# Antibody substitutions against a MarR family regulator

The surface this antibody covers is helical and rich in charge, with glutamates and arginines set among small polar and hydrophobic side chains. It belongs to a DNA-binding MarR family transcriptional regulator from Alphaproteobacteria.

Target sequence: MIEPLYQAVQQTRPLLRHITGAVEAGLDETGLTVGLRAILEGLLLTGEASLPELTARLQLKRQFVHKMLGEGQEKSLVEALPHPRRKNGHHYRLSPQGRNLIEEIRARELRAMATFAQGFSSREIAAFIRVQAALNGFFRDMAGR

Starting antibody Fv: VH: EVQLVQSGAEVKKPGASVKVSCKASGYNITKSDLYWVRQAPGQGLEWIGEILGGGTVINFNEKFKSRATLTVDTSTSTAYLELSSLRSEDTAVYYCARSFLATYWGQGTLVTVSS VL: DIQMTQSPSSLSASVGDRVTITCKASQNVGSVVAWFQQKPGKAPKGLIRSASTLLSGVPSRFSGSGSGTDFTLTISSLQPEDFATYYCQQDLISPLTFGQGTKVEIK

Modelled complex:
Amino acid sequence: MIEPLYQAVQQTRPLLRHITGAVEAGLDETGLTVGLRAILEGLLLTGEASLPELTARLQLKRQFVHKMLGEGQEKSLVEALPHPRRKNGHHYRLSPQGRNLIEEIRARELRAMATFAQGFSSREIAAFIRVQAALNGFFRDMAGR
Amino acid sequence: EVQLVQSGAEVKKPGASVKVSCKASGYNITKSDLYWVRQAPGQGLEWIGEILGGGTVINFNEKFKSRATLTVDTSTSTAYLELSSLRSEDTAVYYCARSFLATYWGQGTLVTVSS
Amino acid sequence: DIQMTQSPSSLSASVGDRVTITCKASQNVGSVVAWFQQKPGKAPKGLIRSASTLLSGVPSRFSGSGSGTDFTLTISSLQPEDFATYYCQQDLISPLTFGQGTKVEIK
């Protein structure tokens, strides 16, 4: 059990590299980067979020998330609103154009995976999700001690 | 300027195959998504299948999966639909289209299947 | 498969009329719906992407709305060149599916 789990962990770096490359290729006609795409999807899932909330959800560096939100605003894909409880803070949400764009991108990505996904049972996918989340938490805690 | 130019009309016998071409210009076909649609005389639009990412992924309408082949030749910037075991109900205008975020359609190719 | 059902199947209207065509998806498709115009003997032409995004070169009298399962194409002031058949399409899930079409006839 330990050796197969260790090998699975070792595959994480090449998997991330391949996912990143595939996502970049699918975004070529959009003008979006992988980073900006991640921010748009984060907002799609949360609806409206502050910078700290989005940073925590995406597990990315605050400076990077802030930069991507700025790029999203510049492209009219993200809207900033005054934070309801903080004088100089902001909440962010997708503009109508941003929501429509990320929904189209997500639809295309899901269609690209549809046949591949049929090779797995729901039980296998559920088990993978549970183990991946556990690994993520284990290594986050270990890095933070 | 994005253009999709399709091959000319075809007349085929039942049981034959047809290969319709769709030549792209004004963009990089290796990075684009295309789908194929047909329209029988007096009928609506019927989606046949798609090529994503210049050939990386191919999805079909199950109705056509056993008889249709979608390919891309990157050296000539041309996509192809091949449909085998033709029947009279395959008589239609066949269209290629570039569909992700912006839609450009070929002019259509009439394929007539008759004895 | 997601079924797309258009209403009405045909209509007649006068120049200047406001025309509304509806499209209902058999399941939630978010905003991932497109609208096309087809004139007799011609290839379809894209009008609307992502439910409400007007494509380049499309007159502003065309608009789209909706999300989830119910979608609408509106022509605010019908023009003679708008005589055509209109199709909705979902492109969320393969196979991509079209509505059966709505023929707009101008009196």

All structures and binding outcomes here are computational estimates, and none has been measured. Numbering runs sequentially along each chain, not by an antibody scheme. Each design is made from, and compared with, the best one so far, called the parent.

## Design 1

Q: How does heavy Ser32Lys / light Ser94Gln compare with the starting antibody?

A: It scores about level, so the parent stays. Heavy Ser32 only grazes target Glu29, whereas lysine forms salt bridges with target Asp28 and Glu29. Light position 94 remains at the fringe of the interface. The contacts do not explain why the added charge pairs bring no gain.

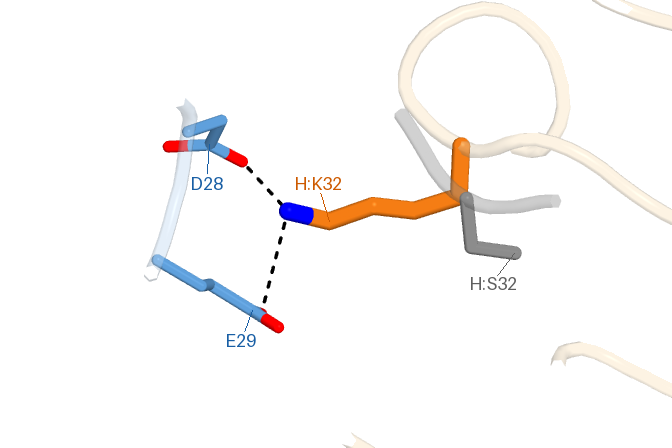
Heavy Ser32Lys beside target Asp28 and Glu29, with the old side chain gray, the new one orange and target residues blue. These views use one predicted model apiece and draw its polar contacts as dashes; the description keeps to bonds found in a majority of the models.

## Design 2

Q: What follows from heavy Arg98Ser / light Leu96Trp?

A: The design scores far below the parent, and no reliable complex is predicted. Serine cannot replace the salt bridge from heavy Arg98 to target Glu29, and tryptophan may be too bulky where light Leu96 rests on target Arg111. Either could be responsible.

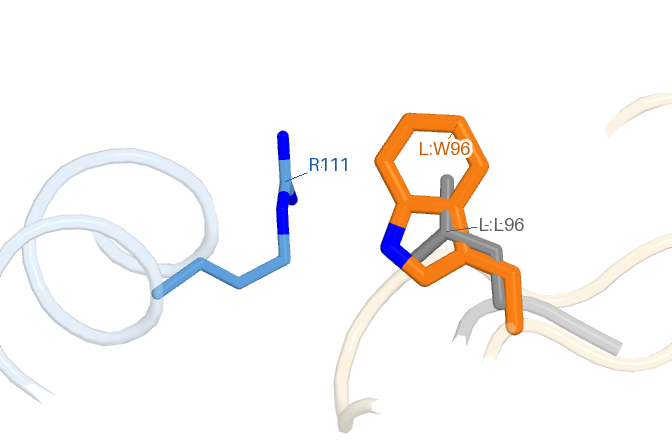
Light Leu96Trp with target Arg111.

## Design 3

Q: How does heavy Phe100Ser / light Ile93Trp fare?

A: The calculation strongly disfavors it and cannot place the antibody with confidence. Heavy Phe100, in CDR-H3, lies against target Thr30, Glu104, Ile105 and Arg108, while light Ile93 hardly reaches target Arg111. Losing the phenyl ring is therefore the likelier cause, though it is not isolated.

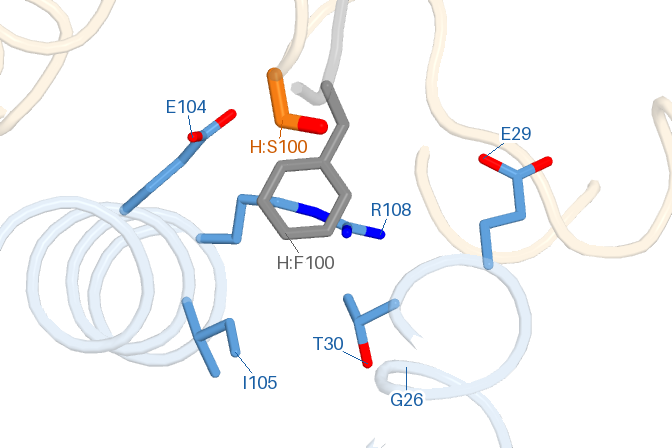
Heavy Phe100Ser among target Thr30, Glu104, Ile105 and Arg108.

## Design 4

Q: What about heavy Phe100Tyr / light Ser50Leu / light Leu96Glu?

A: It is far inferior by the score, with no dependable binding geometry. Tyrosine adds a hydroxyl to an already well-surrounded ring. Leucine cannot make the side-chain hydrogen bond from light Ser50 to target Glu104. Glutamate might pair with target Arg111, where light Leu96 packs, but that possibility does not rescue the combination.

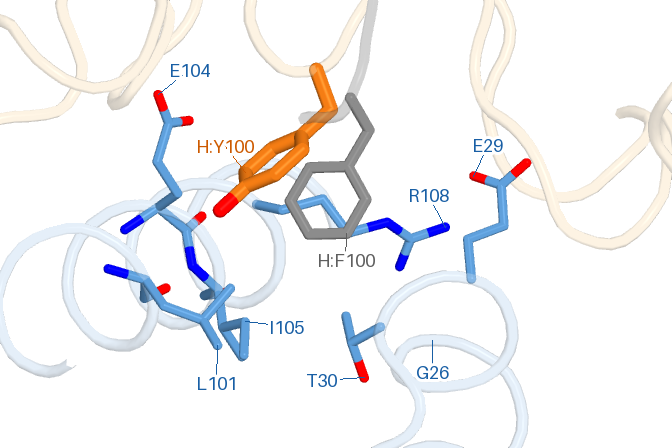
Heavy Phe100Tyr, laid onto the parent's pose, with target Thr30, Glu104, Ile105 and Arg108.

## Design 5

Q: Where does light Arg49Asn / light Ile93Arg land?

A: It scores below the parent. Light Arg49, a framework residue, forms a salt bridge with target Glu104 that the shorter, neutral asparagine cannot keep. Light position 93 only brushes target Arg111 before and after, so the lost charge pair is the more plausible explanation.

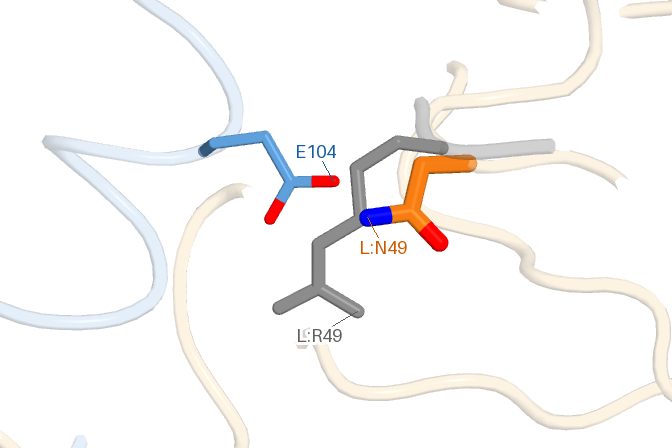
Light Arg49Asn with target Glu104.

## Design 6

Q: What is the effect of heavy Leu52Ile / light Gly30Arg / light Ser94Val?

A: This design scores above the parent and replaces it. Heavy Ile52 keeps leucine's contacts with target Arg111 and Ala112. Light Arg30 now lies against target Glu103, and light Val94 against target Arg111, where the old residues scarcely reach. Elsewhere, heavy Ser32 gains a hydrogen bond to target Glu29, while light Leu96 loosens from target Arg111. Fuller packing may help, but no single substitution can take the credit.

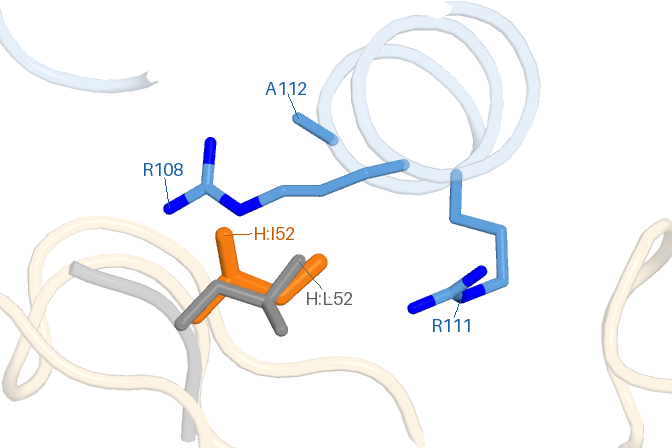
Heavy Leu52Ile with target Arg108, Arg111 and Ala112.

## Design 7

Q: How does light Leu92Asp / light Leu96Pro compare?

A: It scores far lower, and its placement on the target is uncertain. Aspartate brings a charge to where light Leu92 covers the methyl group of target Ala107. Light Leu96 now has little contact to lose, but proline could distort CDR-L3.

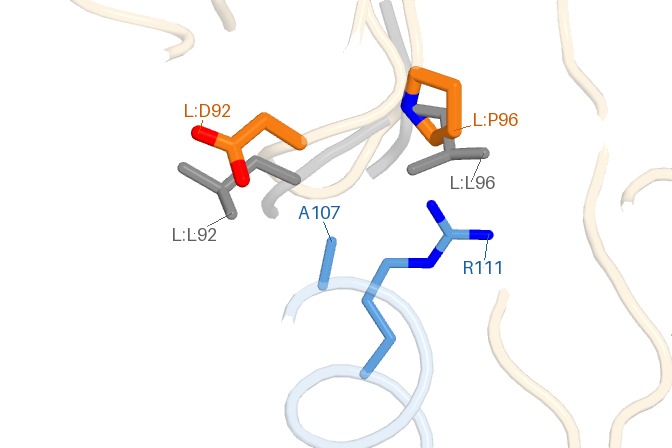
Light Leu92Asp / light Leu96Pro with target Ala107 and Arg111.

## Design 8

Q: What does the calculation make of heavy Arg98Lys / heavy Leu101Met?

A: It favors the pair, and both substitutions pass into the new parent. Lysine preserves the salt bridge with target Glu29. Where heavy Leu101 packs only against target Thr30, the longer, flexible methionine also reaches target Glu29 and Leu101. That broader fit may outweigh the contacts the light chain loses with target Asn100 and Glu104, although lysine may contribute too.

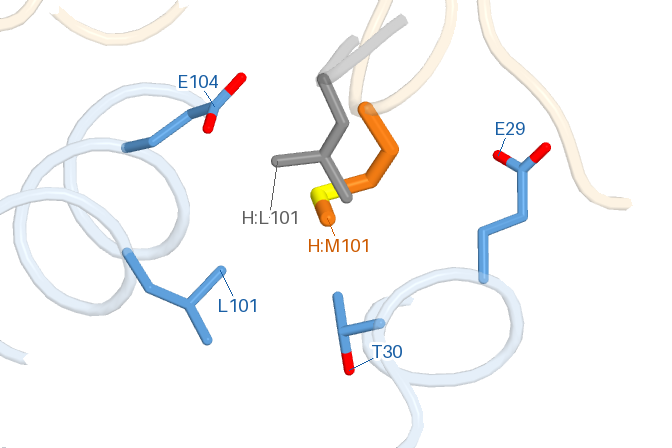
Heavy Leu101Met with target Glu29, Thr30, Leu101 and Glu104.

## Design 9

Q: What happens with heavy Gly54Phe / heavy Gly55Ala?

A: The score is essentially unchanged, and neither substitution is kept. The glycines have no consistent target contact. Phenylalanine settles against target Ala25, Gly26 and Arg108, and alanine skims target Ala112. Meanwhile heavy Phe100 loses its packing against target Ile105, so a gain at the rim may be offset at the center.

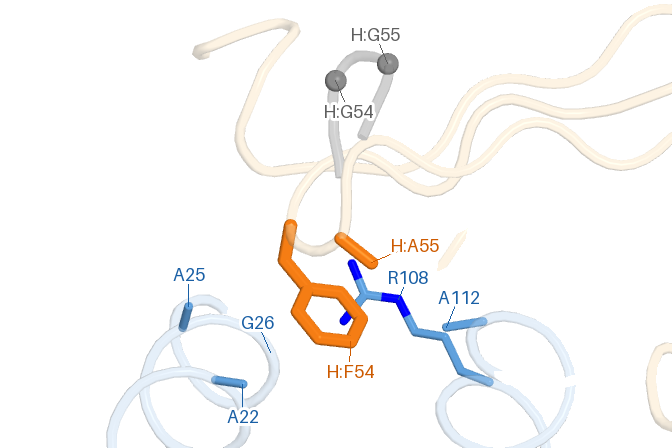
Heavy Gly54Phe / heavy Gly55Ala, with the parent laid onto the new pose, near target Ala25, Gly26, Arg108 and Ala112.

## Design 10

Q: How does heavy Lys31Tyr / heavy Met101His / light Val94Ile perform?

A: By the score it is much inferior, and no convincing complex emerges. Heavy Lys31 makes only glancing contact with target Asp28 and Glu29, though its charge may suit them. Rigid, polar histidine may fit poorly where methionine meets target Glu29, Thr30 and Leu101, and isoleucine adds bulk beside target Arg111. These effects cannot be separated.

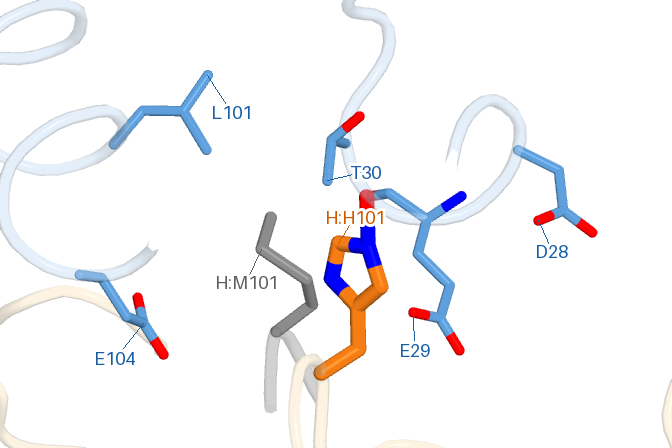
Heavy Met101His with target Glu29, Thr30 and Leu101.

## Design 11

Q: What results from heavy Gly54Phe / heavy Lys98Arg?

A: The pair scores far below the parent. Phenylalanine packs against only target Ala25 this time. Arginine retains the salt bridge with target Glu29, but heavy Ser32 loses its hydrogen bond to that residue. Since Design 9 tolerates the phenylalanine, lysine may be preferable at heavy position 98 in this setting. That design also carries heavy Gly55Ala, however, and the contacts do not explain so large a drop.

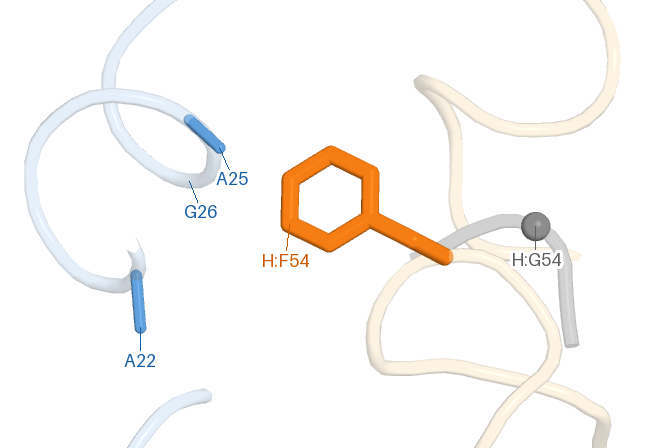
Heavy Gly54Phe with target Ala22, Ala25 and Gly26.

## Design 12

Q: Where does light Val32Arg / light Arg49His / light Ser50Tyr stand?

A: It is heavily disfavored by the calculation. Arginine keeps valine's contact with target Ala107 but trades target Glu103 for Glu104. Tyrosine spreads over target Arg99, Asn100 and Glu103, hydrogen bonding to the last. Yet target Glu104 loses both its salt bridge with light Arg49 and its hydrogen bond with light Ser50, which the new contacts apparently cannot make up for.

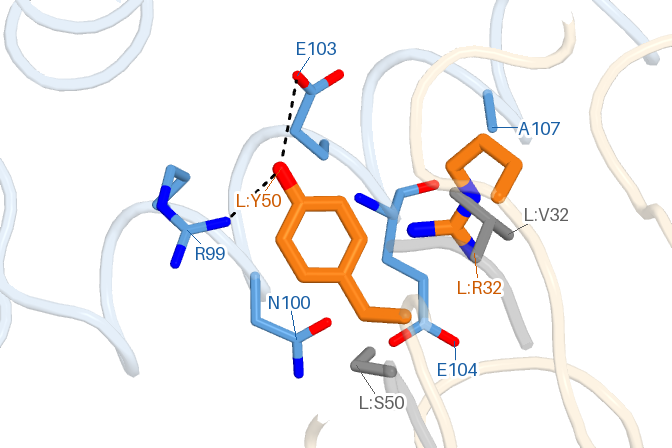
Light Ser50Tyr / light Val32Arg with target Arg99, Asn100, Glu103, Glu104 and Ala107.

## Design 13

Q: How does heavy Lys31Asn / light Ser50Leu fare?

A: The parent scores far above it. Asparagine, like the lysine, makes only marginal contact. Leucine rests against target Asn100 and Glu104 but gives up serine's hydrogen bonds to them, and light Ser31 also loses its bond to target Asn100. With Designs 4 and 12, this suggests that light position 50 suits a small polar residue, though it is never changed alone.

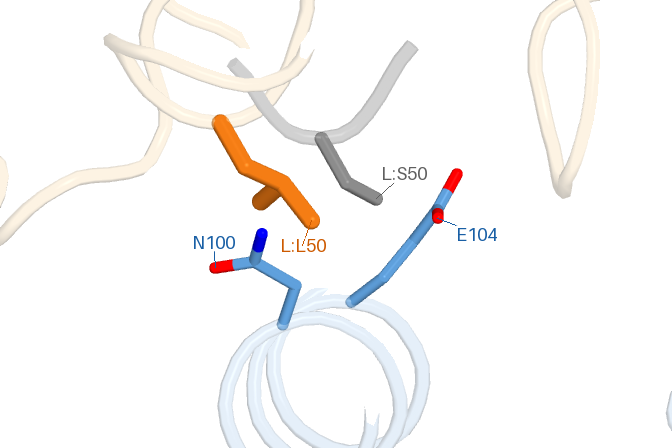
Light Ser50Leu with target Asn100 and Glu104.

## Design 14

Q: What follows from heavy Asn59Asp / heavy Phe100Asn / light Val32Ile?

A: The result is far inferior by the score, without a trustworthy pose. Asparagine probably cannot fill the space left by heavy Phe100. Aspartate lacks the amide donor with which heavy Asn59 can bond to the backbone of target Arg111. Isoleucine, enlarging the side chain beside target Glu103 and Ala107, looks the mildest change.

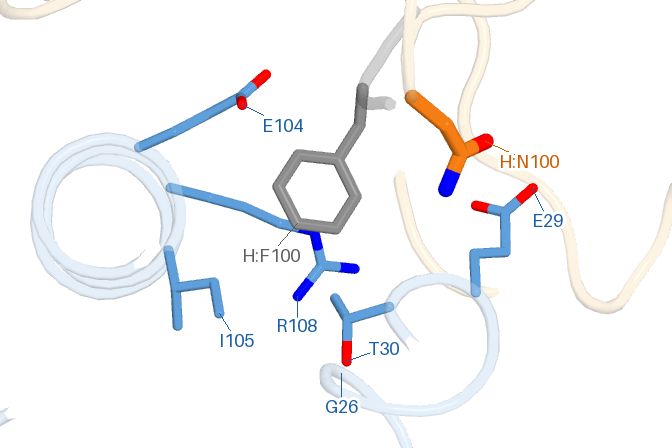
Heavy Phe100Asn, laid onto the parent's pose, with target Thr30, Glu104, Ile105 and Arg108.

## Design 15

Q: What about heavy Asp33Ser / heavy Asn59Ser / heavy Phe100Tyr?

A: It scores far below the parent. Heavy Ser33 offers target Arg108 a hydrogen bond in place of a salt bridge, and heavy Ser59 loses the bonds to target Arg111 and Thr115. Tyrosine still packs against target Thr30 and Arg108, but no longer Glu104 or Ile105. Heavy Ile52 loses its packing too, so the cost may be cumulative.

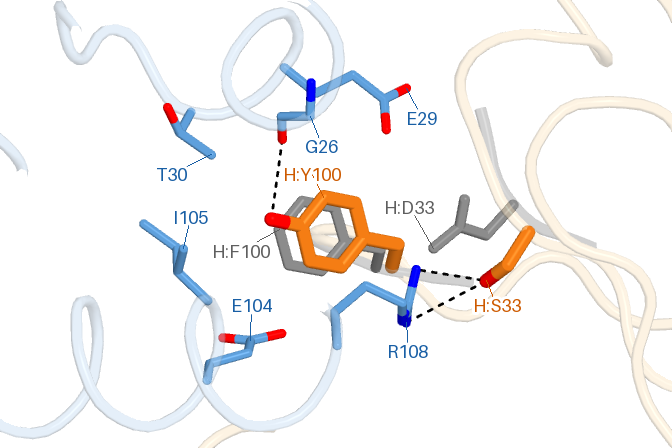
Heavy Phe100Tyr / heavy Asp33Ser with target Thr30, Glu104, Ile105 and Arg108.

## Design 16

Q: How does heavy Ser32Asp / heavy Asn59Tyr / light Ser31Val compare?

A: The calculation disfavors it by a wide margin and finds no reliable arrangement. All the replaced residues make hydrogen bonds in the parent. Aspartate may repel target Glu29, tyrosine may crowd target Arg111 and Thr115, and valine lacks the hydroxyl that light Ser31 offers target Asn100 and Glu103.

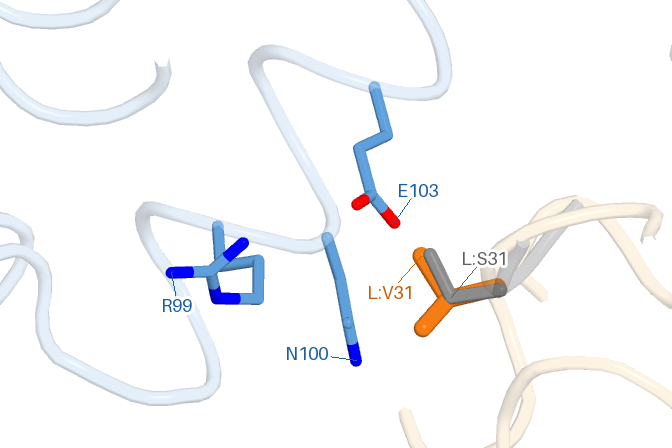
Light Ser31Val, laid onto the parent's pose, with target Arg99, Asn100 and Glu103.

## Design 17

Q: What is the effect of heavy Glu50Asp / light Asp91Ser / light Leu92Val?

A: It scores on a par with the parent, which is retained. The shorter heavy Asp50 loses the salt bridge with target Arg111, and light Val92 draws back from target Ala107. Light Ser91 keeps the hydrogen bond to target Arg111, which uses the antibody's backbone. The lost contacts may be dispensable, or removing an acid near target Glu104 may compensate.

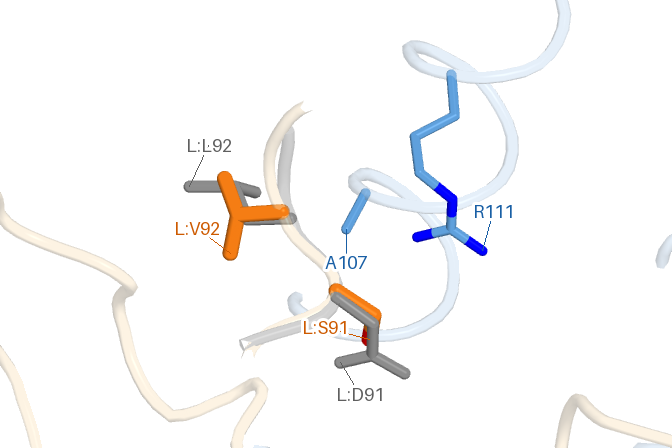
Light Asp91Ser / light Leu92Val with target Ala107 and Arg111.

## What this target wants

Design 8 is the best overall, scoring far above the start with a confidently predicted interface. It carries heavy Leu52Ile / heavy Arg98Lys / heavy Leu101Met / light Gly30Arg / light Ser94Val.

Final sequence: VH: EVQLVQSGAEVKKPGASVKVSCKASGYNITKSDLYWVRQAPGQGLEWIGEIIGGGTVINFNEKFKSRATLTVDTSTSTAYLELSSLRSEDTAVYYCAKSFMATYWGQGTLVTVSS VL: DIQMTQSPSSLSASVGDRVTITCKASQNVRSVVAWFQQKPGKAPKGLIRSASTLLSGVPSRFSGSGSGTDFTLTISSLQPEDFATYYCQQDLIVPLTFGQGTKVEIK

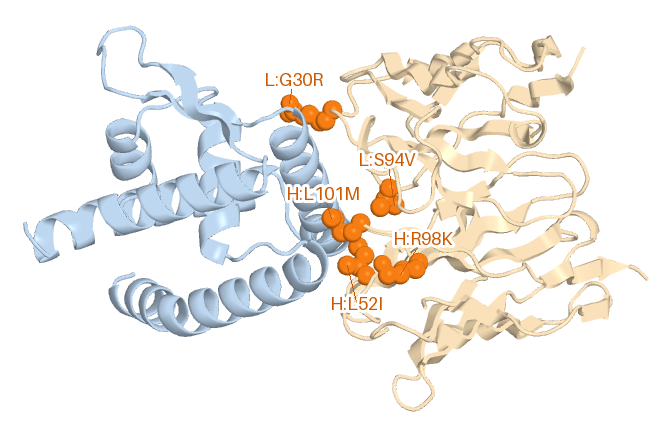
The whole final complex, target pale blue and antibody pale orange, with side chains that differ from the start as orange spheres.

Because substitutions always come in groups, the preferences at individual positions are inferences. At the center, the predictions favor phenylalanine at heavy 100, against target Thr30, Glu104, Ile105 and Arg108, with flexible methionine beside it at heavy 101. Branched hydrophobic residues, heavy Ile52 and light Val94, suit the long side chain of target Arg111.

Around that center, they favor complementary charges: heavy Lys98 for target Glu29, heavy Asp33 for target Arg108 and light Arg49 for target Glu104, with light Arg30 resting on target Glu103. Small hydrogen-bonding residues complete the fit, with light Ser31 and Ser50 along target Asn100, Glu103 and Glu104, and heavy Asn59 at target Arg111 and Thr115.

The predictions argue against replacing heavy Phe100, even with tyrosine, putting bulk at light 50, disturbing light Leu96, or placing an acid beside target Glu29 or Ala107. Extra contacts alone are no guarantee, since designs that add salt bridges at heavy 32 or packing at heavy 54 bring no predicted gain.